# Side-chain requirements of a minibinder against a plant autophagy-related protein

A site that mixes hydrophobic patches, exposed strand backbone and charges of both signs poses a chemical problem: a binder must cover nonpolar surface while compensating the polar groups it removes from water. The target here is an autophagy-related protein from flowering plants (Mesangiospermae), and its partner is an 80-residue minibinder. All structures and changes in binding are computed, not measured.

Target sequence: MFFCEWLLRYLSRFCLLSKFFILISEKRQAEASRIREKYPDRIPVIVEKAERSAIPDIDKKKYLVPADLTVGQFVYVIRKRINLSAEKAIFMFVNNTLPPTASMMSTIYEAHRDEDGYLYMMYNGENTFGSSYDDMLVD

Starting binder: SLVQRLMKELRRNFIFFPEYEQAKRELREIARKNPDDEEKIIDGFVDLIDRHFPNKEEAAEKYQFGEPFVILDPDKLPEQ

Predicted structure:
């Protein structure tokens, strides 16, 4: 009889969590839609540092990039924002894959954009396939 | 993997919340303590979200997806 009460409380937590994520996702999608309408020639991009990377943190994570900007040009922008020393390498990843530097950002966006309308990218000082987190879990 | 999916959900939903970096650390610790125990990892994730967001409706109502965009000017970018 009262095991149903425990289950209902547990299910209530999952329902609240799901509703929470849905509400946040709807706001994120609405922003992406509005910004794509206002700037149709631009790609909304979110950038963060790879876990456990020694490369400097970035001050801004949210970018509108021209659709015909190349990946290599965007890497240069990120390099400048983190003030990376000229001798140090930087690599930009999308879905744990290193995109070709000559590819246009619009091509990357169409192939890898998130359901919320943003393109998520990660930068690292090492060209390791996968994140540092993934490397820790393997072997 | 489950942990990779949960990390992706943290990023998508919370990257611009002040709790994000701590929440990532906590999820990593939950995964380390419970290798291959998906039920405990999911329970820990739910507890983690509940601790950081005790009033989810209020947090969602006040949600702003982060900082203003940095709008890149194509005329001022390098050709390479």

In the starting model, the binder's helices meet a target helix and neighbouring strands, while its C-terminal loop pairs with the backbone of target Lys62 and Leu64. Each mutation is made in the running best, initially this starting binder.

## 1. V70W

Checked in silico, V70W looks neutral for binding. Like valine, binder Trp70 lies against target Lys60 and Tyr63 and maintains the backbone pairing. It also reaches target Arg81, without evident benefit, so valine stays.

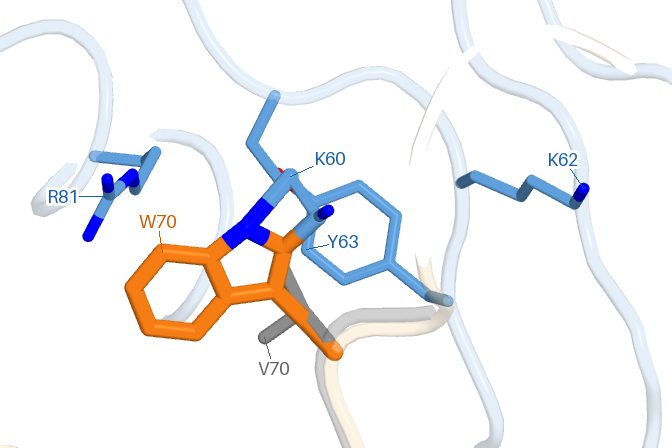
V70W, with the old side chain gray, the new one orange, and target Lys60, Lys62, Tyr63 and Arg81 blue. Throughout, dashed lines are the polar contacts of just the one model drawn; some don't hold up in repeat predictions, and the text doesn't count them.

## 2. P74K

Predicted binding by the P74K variant surpasses that of the running best. In the binder's C-terminal loop, Lys74 keeps proline's contact with target Pro66 and adds a salt bridge to target Asp68, while binder Asp73 pairs with target Arg42. These complementary charges probably account for the gain, and P74K is carried forward.

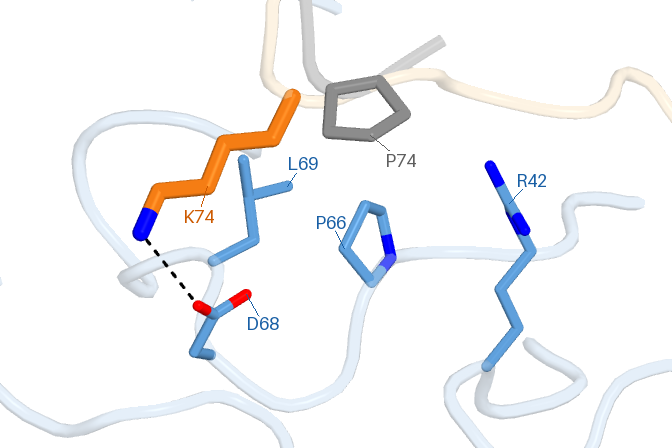
P74K with target Arg42, Pro66, Asp68 and Leu69.

## 3. F69M

Compared with the running best, the binder carrying F69M shows a predicted loss of affinity. Binder Phe69 occupies a pocket lined by target Ile35, Pro44, Lys62, Tyr63, Leu64 and Tyr118. Methionine no longer reaches Tyr118, suggesting that a flexible chain fills this space less well than a ring.

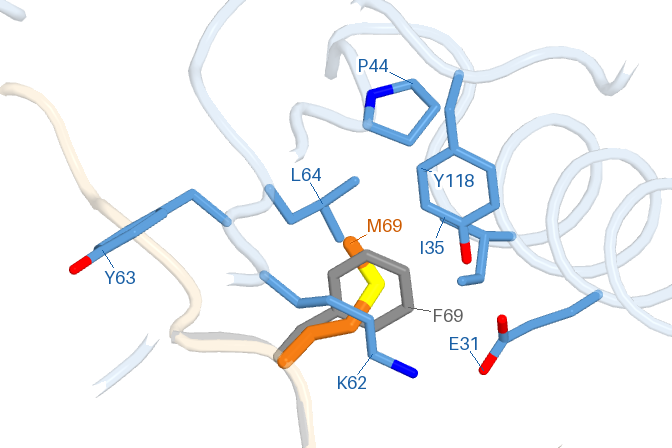
F69M with target Ile35, Pro44, Leu64 and Tyr118.

## 4. L77W

Of the running best and the L77W variant, the better predicted binder is the running best. Binder Leu77, in the C-terminal loop, rests on target Leu69 and Val77. Tryptophan exchanges target Leu69 for Tyr76, and binder Pro78 loses its own contact with that tyrosine, perhaps displaced by the bulky indole.

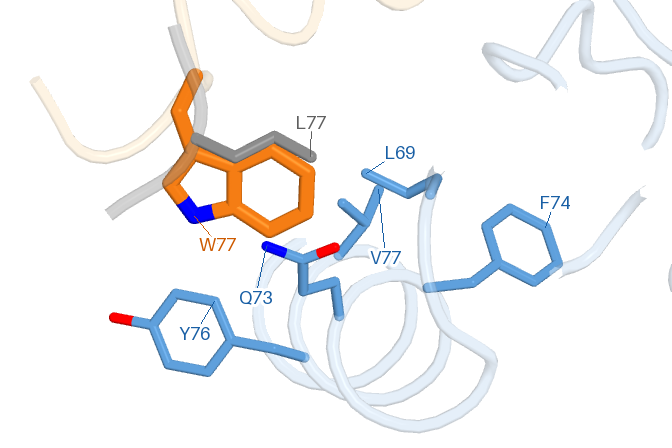
L77W with target Leu69, Tyr76 and Val77.

## 5. F16I

The F16I variant's affinity is estimated to be lower than that of the running best. Binder Phe16, in the loop after helix 1, covers target Ile46, Lys61 and Lys62. Isoleucine retains only Lys62, so the shorter, branched chain appears unable to span this surface.

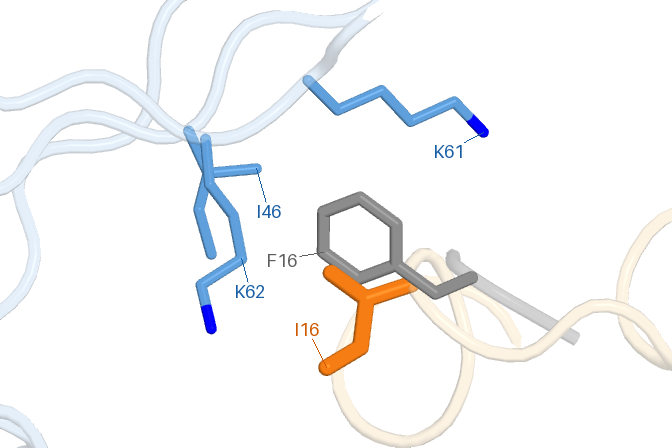
F16I with target Ile46, Lys61 and Lys62.

## 6. Y20N

Swapping in Y20N is expected to leave a far weaker binder. Tyr20, in binder helix 2, hydrogen-bonds to target Glu48, whereas asparagine only grazes target Lys61. The amide is probably too short to replace the phenol, and shifted contacts along binder helix 1 suggest a wider disturbance.

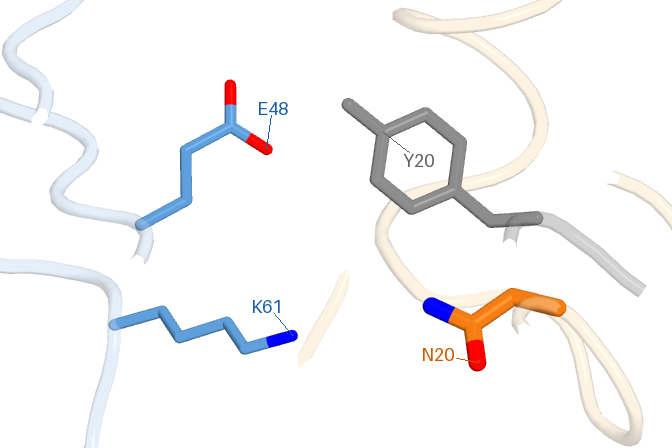
Y20N with target Glu48 and Lys61.

## 7. K74R

Examined in silico, K74R looks detrimental to binding. Binder Arg74 preserves the salt bridge to target Asp68 but leaves target Pro66, and binder Ile71 loses target Tyr39. Positive charge alone therefore seems insufficient without the accompanying packing.

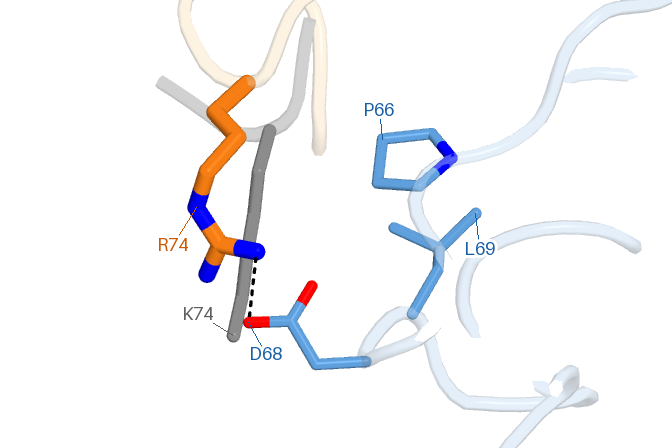
K74R with target Pro66, Asp68 and Leu69.

## 8. R28E

Computed binding by the R28E variant trails that of the running best. Arg28, in binder helix 2, forms a salt bridge with target Glu51, although it lies near target Arg52. Glutamate engages neither persistently, so losing the attraction apparently outweighs relieving the repulsion.

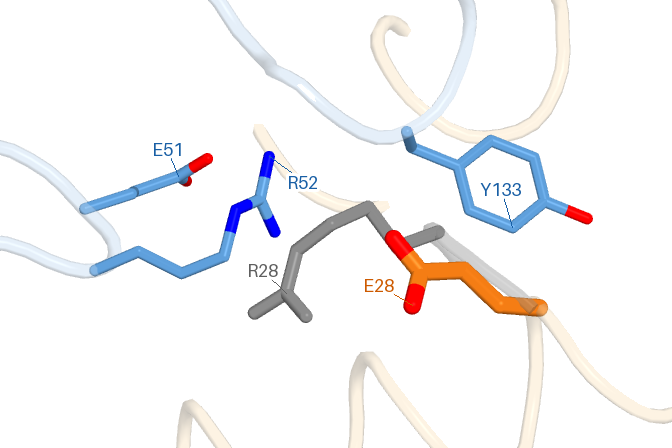
R28E with target Glu51, Arg52 and Tyr133.

## 9. R11Y

Relative to the running best, the binder carrying R11Y shows a modelled loss of affinity. In binder helix 1, both side chains lie against target Glu48 and Tyr120, and tyrosine adds a hydrogen bond to the backbone of target Met121. These contacts do not explain the loss, though removing a positive charge near Glu48 may contribute.

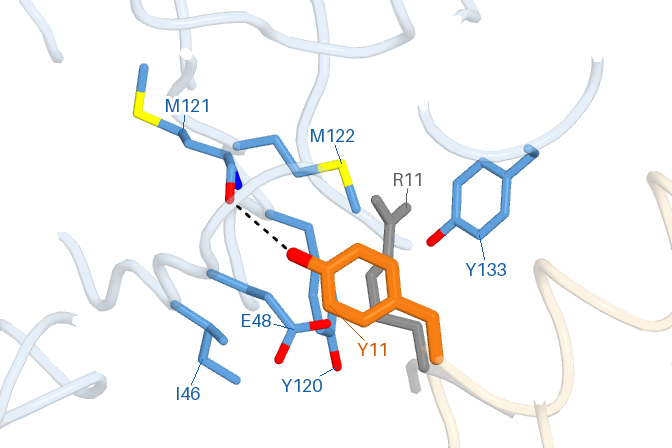
R11Y with target Glu48, Tyr120 and Met121.

## 10. F53Y

Between the running best and the F53Y variant, neither is predicted to bind better. Binder Phe53, in the loop after helix 3, touches target Phe20, while tyrosine finds no lasting partner. That contact seems to contribute little, and the mutation is not kept.

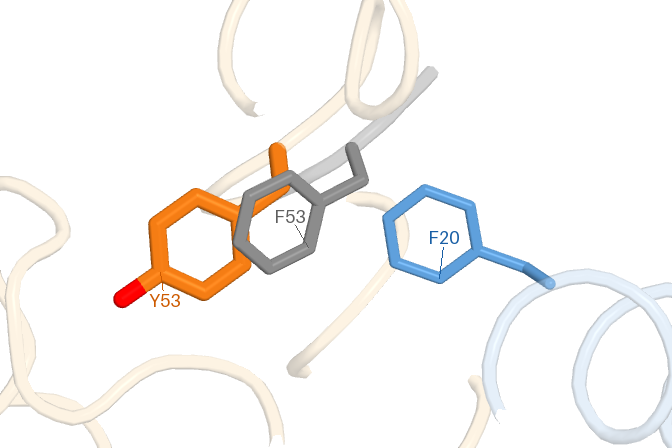
F53Y with target Phe20.

## 11. R12V

The estimated affinity of the R12V variant falls below that of the running best. Arg12, in binder helix 1, forms salt bridges with target Asp114 and Glu115. Valine keeps the backbone hydrogen bond to target Arg28 and meets target Tyr120, which apparently cannot replace charge pairing with the acidic loop.

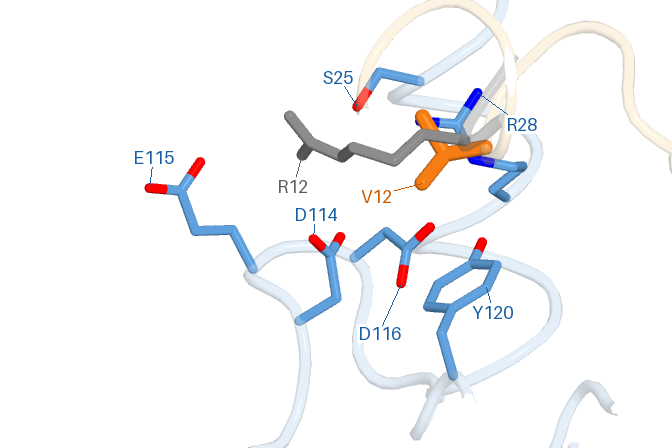
R12V with target Arg28, Asp114, Glu115 and Tyr120.

## 12. E67M

Introducing E67M is expected to leave an equally good binder. Glu67, in the binder's C-terminal loop, lies along target Lys60 and Lys62 and hydrogen-bonds to the backbone of target Lys61 and Lys62. Methionine retains only the packing and its own backbone bond with Lys62, suggesting that the carboxylate is dispensable. Glutamate stays.

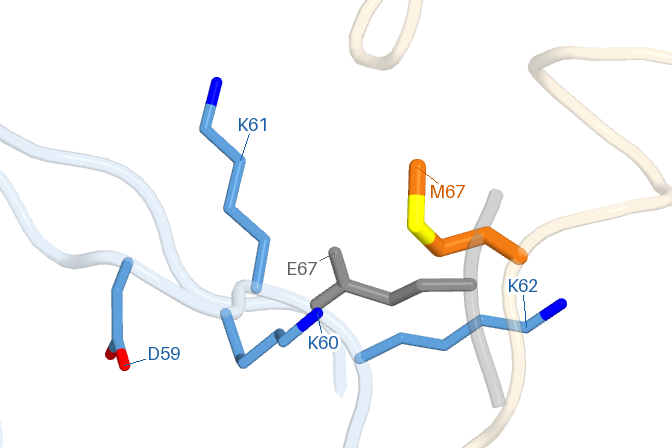
E67M with target Lys60, Lys61 and Lys62.

## 13. Y63L

Assessed in silico, Y63L appears to weaken binding. In binder helix 4, tyrosine and leucine both sit against target Ile24 and Lys27. The unchanged contacts leave the result unexplained, although a broad ring may cover this target helix better.

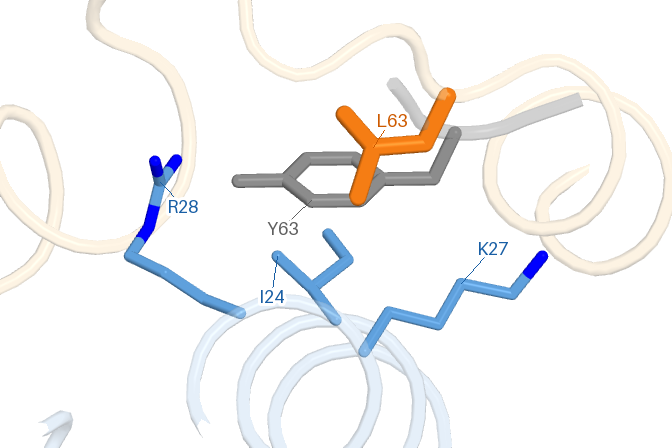
Y63L with target Ile24, Lys27 and Arg28.

## 14. E67D

Predicted binding by the E67D variant lags behind that of the running best. Binder Asp67 keeps its backbone bond to target Lys62 but loses glutamate's packing and side-chain hydrogen bonds. Since uncharged methionine is tolerated, reach probably matters more here than charge.

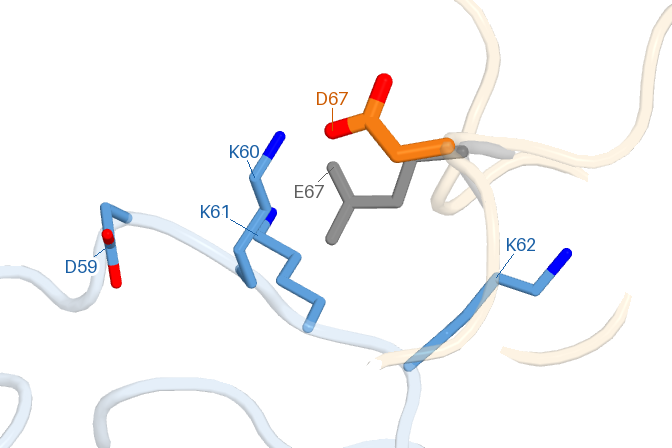
E67D with target Lys60, Lys61 and Lys62.

## 15. F69Q

Against the running best, the binder carrying F69Q shows a large predicted loss of affinity. Binder Gln69 abandons the hydrophobic pocket for target Lys60, Lys61 and Lys62, and binder Glu67 loses its backbone bond and packing with Lys62. Together with F69M, this suggests that a flexible nonpolar chain weakens the anchor, whereas a polar one lets the loop slip.

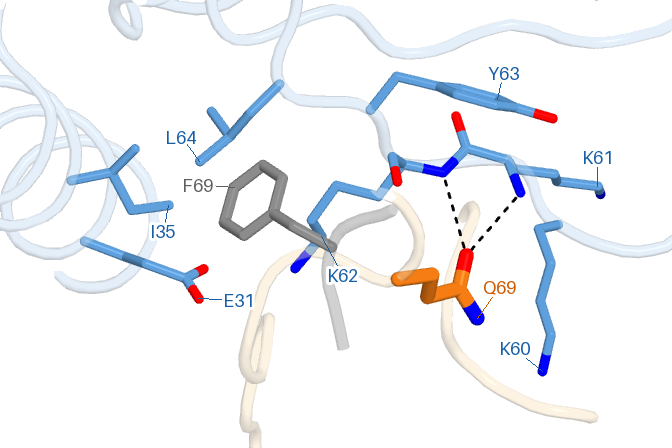
F69Q with target Ile35, Lys60, Lys61, Lys62 and Leu64.

## 16. P78M

Of the running best and the P78M variant, the computed advantage lies with the running best. Binder Pro78, near the C-terminus, rests against target Tyr76, whereas methionine merely brushes target Gln73. Binder Asp73 also loses its salt bridge to target Arg42, so proline's rigidity may help position the tail.

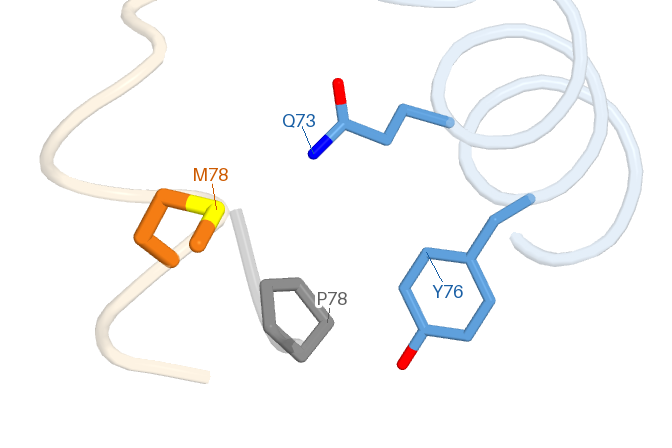
P78M with target Gln73 and Tyr76.

## 17. K24R

The K24R variant's affinity is estimated to be far lower than that of the running best. Lys24, in binder helix 2, pairs with target Glu48, and arginine forms salt bridges with both Glu48 and target Glu51. Although binder Asn13 loses target Ile24, the contacts do not account for so large a decline.

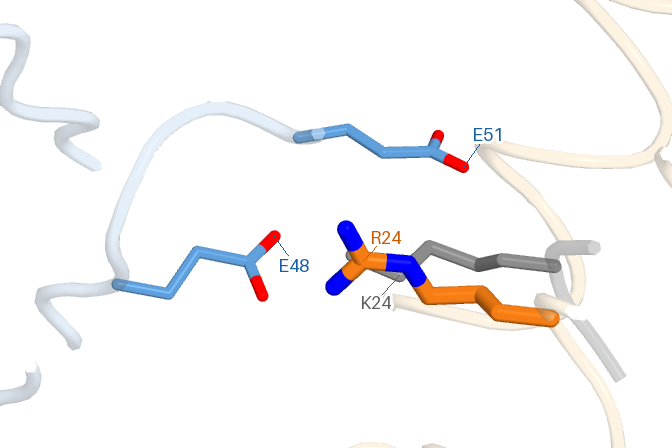
K24R with target Glu48 and Glu51.

## 18. Q64W

Swapping in Q64W is expected to give a stronger binder. Gln64, in binder helix 4, has no persistent partner. Tryptophan settles among target Arg28, Ile46, Lys62 and Tyr118, with a backbone hydrogen bond to Lys62. The indole probably helps by covering nonpolar surface, including the aliphatic stems of the basic residues, though contacts of binder Arg11 and Arg12 also shift. Q64W is carried forward.

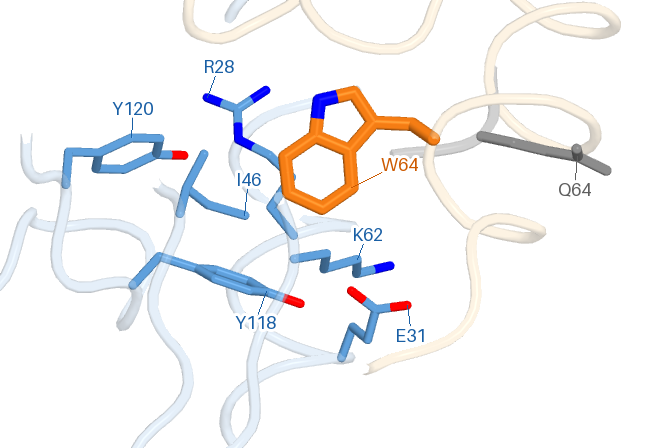
Q64W with target Arg28, Ile46, Lys62 and Tyr118.

## 19. R32A

Checked in silico, R32A leaves binding about the same. Neither arginine nor alanine at this position in binder helix 2 stays in touch with the target, consistent with a site outside the interface. Arginine is retained.

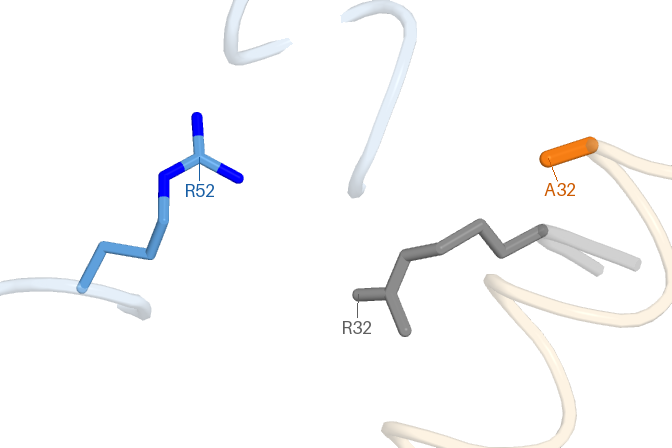
R32A with target Arg52.

## The final design and the target's preferences

The overall best design is P74K+Q64W. It is predicted to bind far better than the starting binder, and its interface is modelled with confidence.

Final binder: SLVQRLMKELRRNFIFFPEYEQAKRELREIARKNPDDEEKIIDGFVDLIDRHFPNKEEAAEKYWFGEPFVILDKDKLPEQ

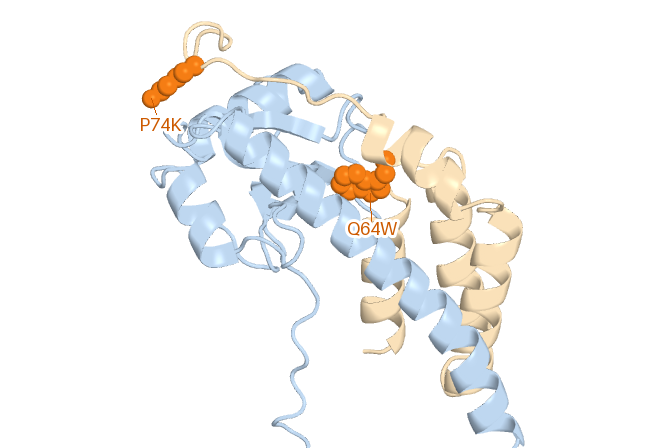
The final complex, with the target pale blue, the binder pale orange and side chains that differ from the start as orange spheres.

The predictions favor aromatic side chains at binder positions 16, 64 and 69, over the hydrophobic surface around target Ile46, Leu64 and Tyr118, with tyrosine at binder position 63 against the adjoining helix. Binder positions 70 and 72 supply backbone pairing, position 67 appears to need length, and Leu77 and Pro78 suit the patch around target Leu69 and Tyr76.

Toward the target's acidic groups, the predictions favor binder Tyr20, arginine at positions 11, 12 and 28, and specifically lysine at 24 and 74. They most strongly disfavor polar glutamine at 69, short asparagine at 20 and arginine at 24. Neither conserved charge nor additional contacts ensure better predicted binding here: the gains come from giving an unpaired target carboxylate a partner and placing a large ring where the binder side chain had been idle.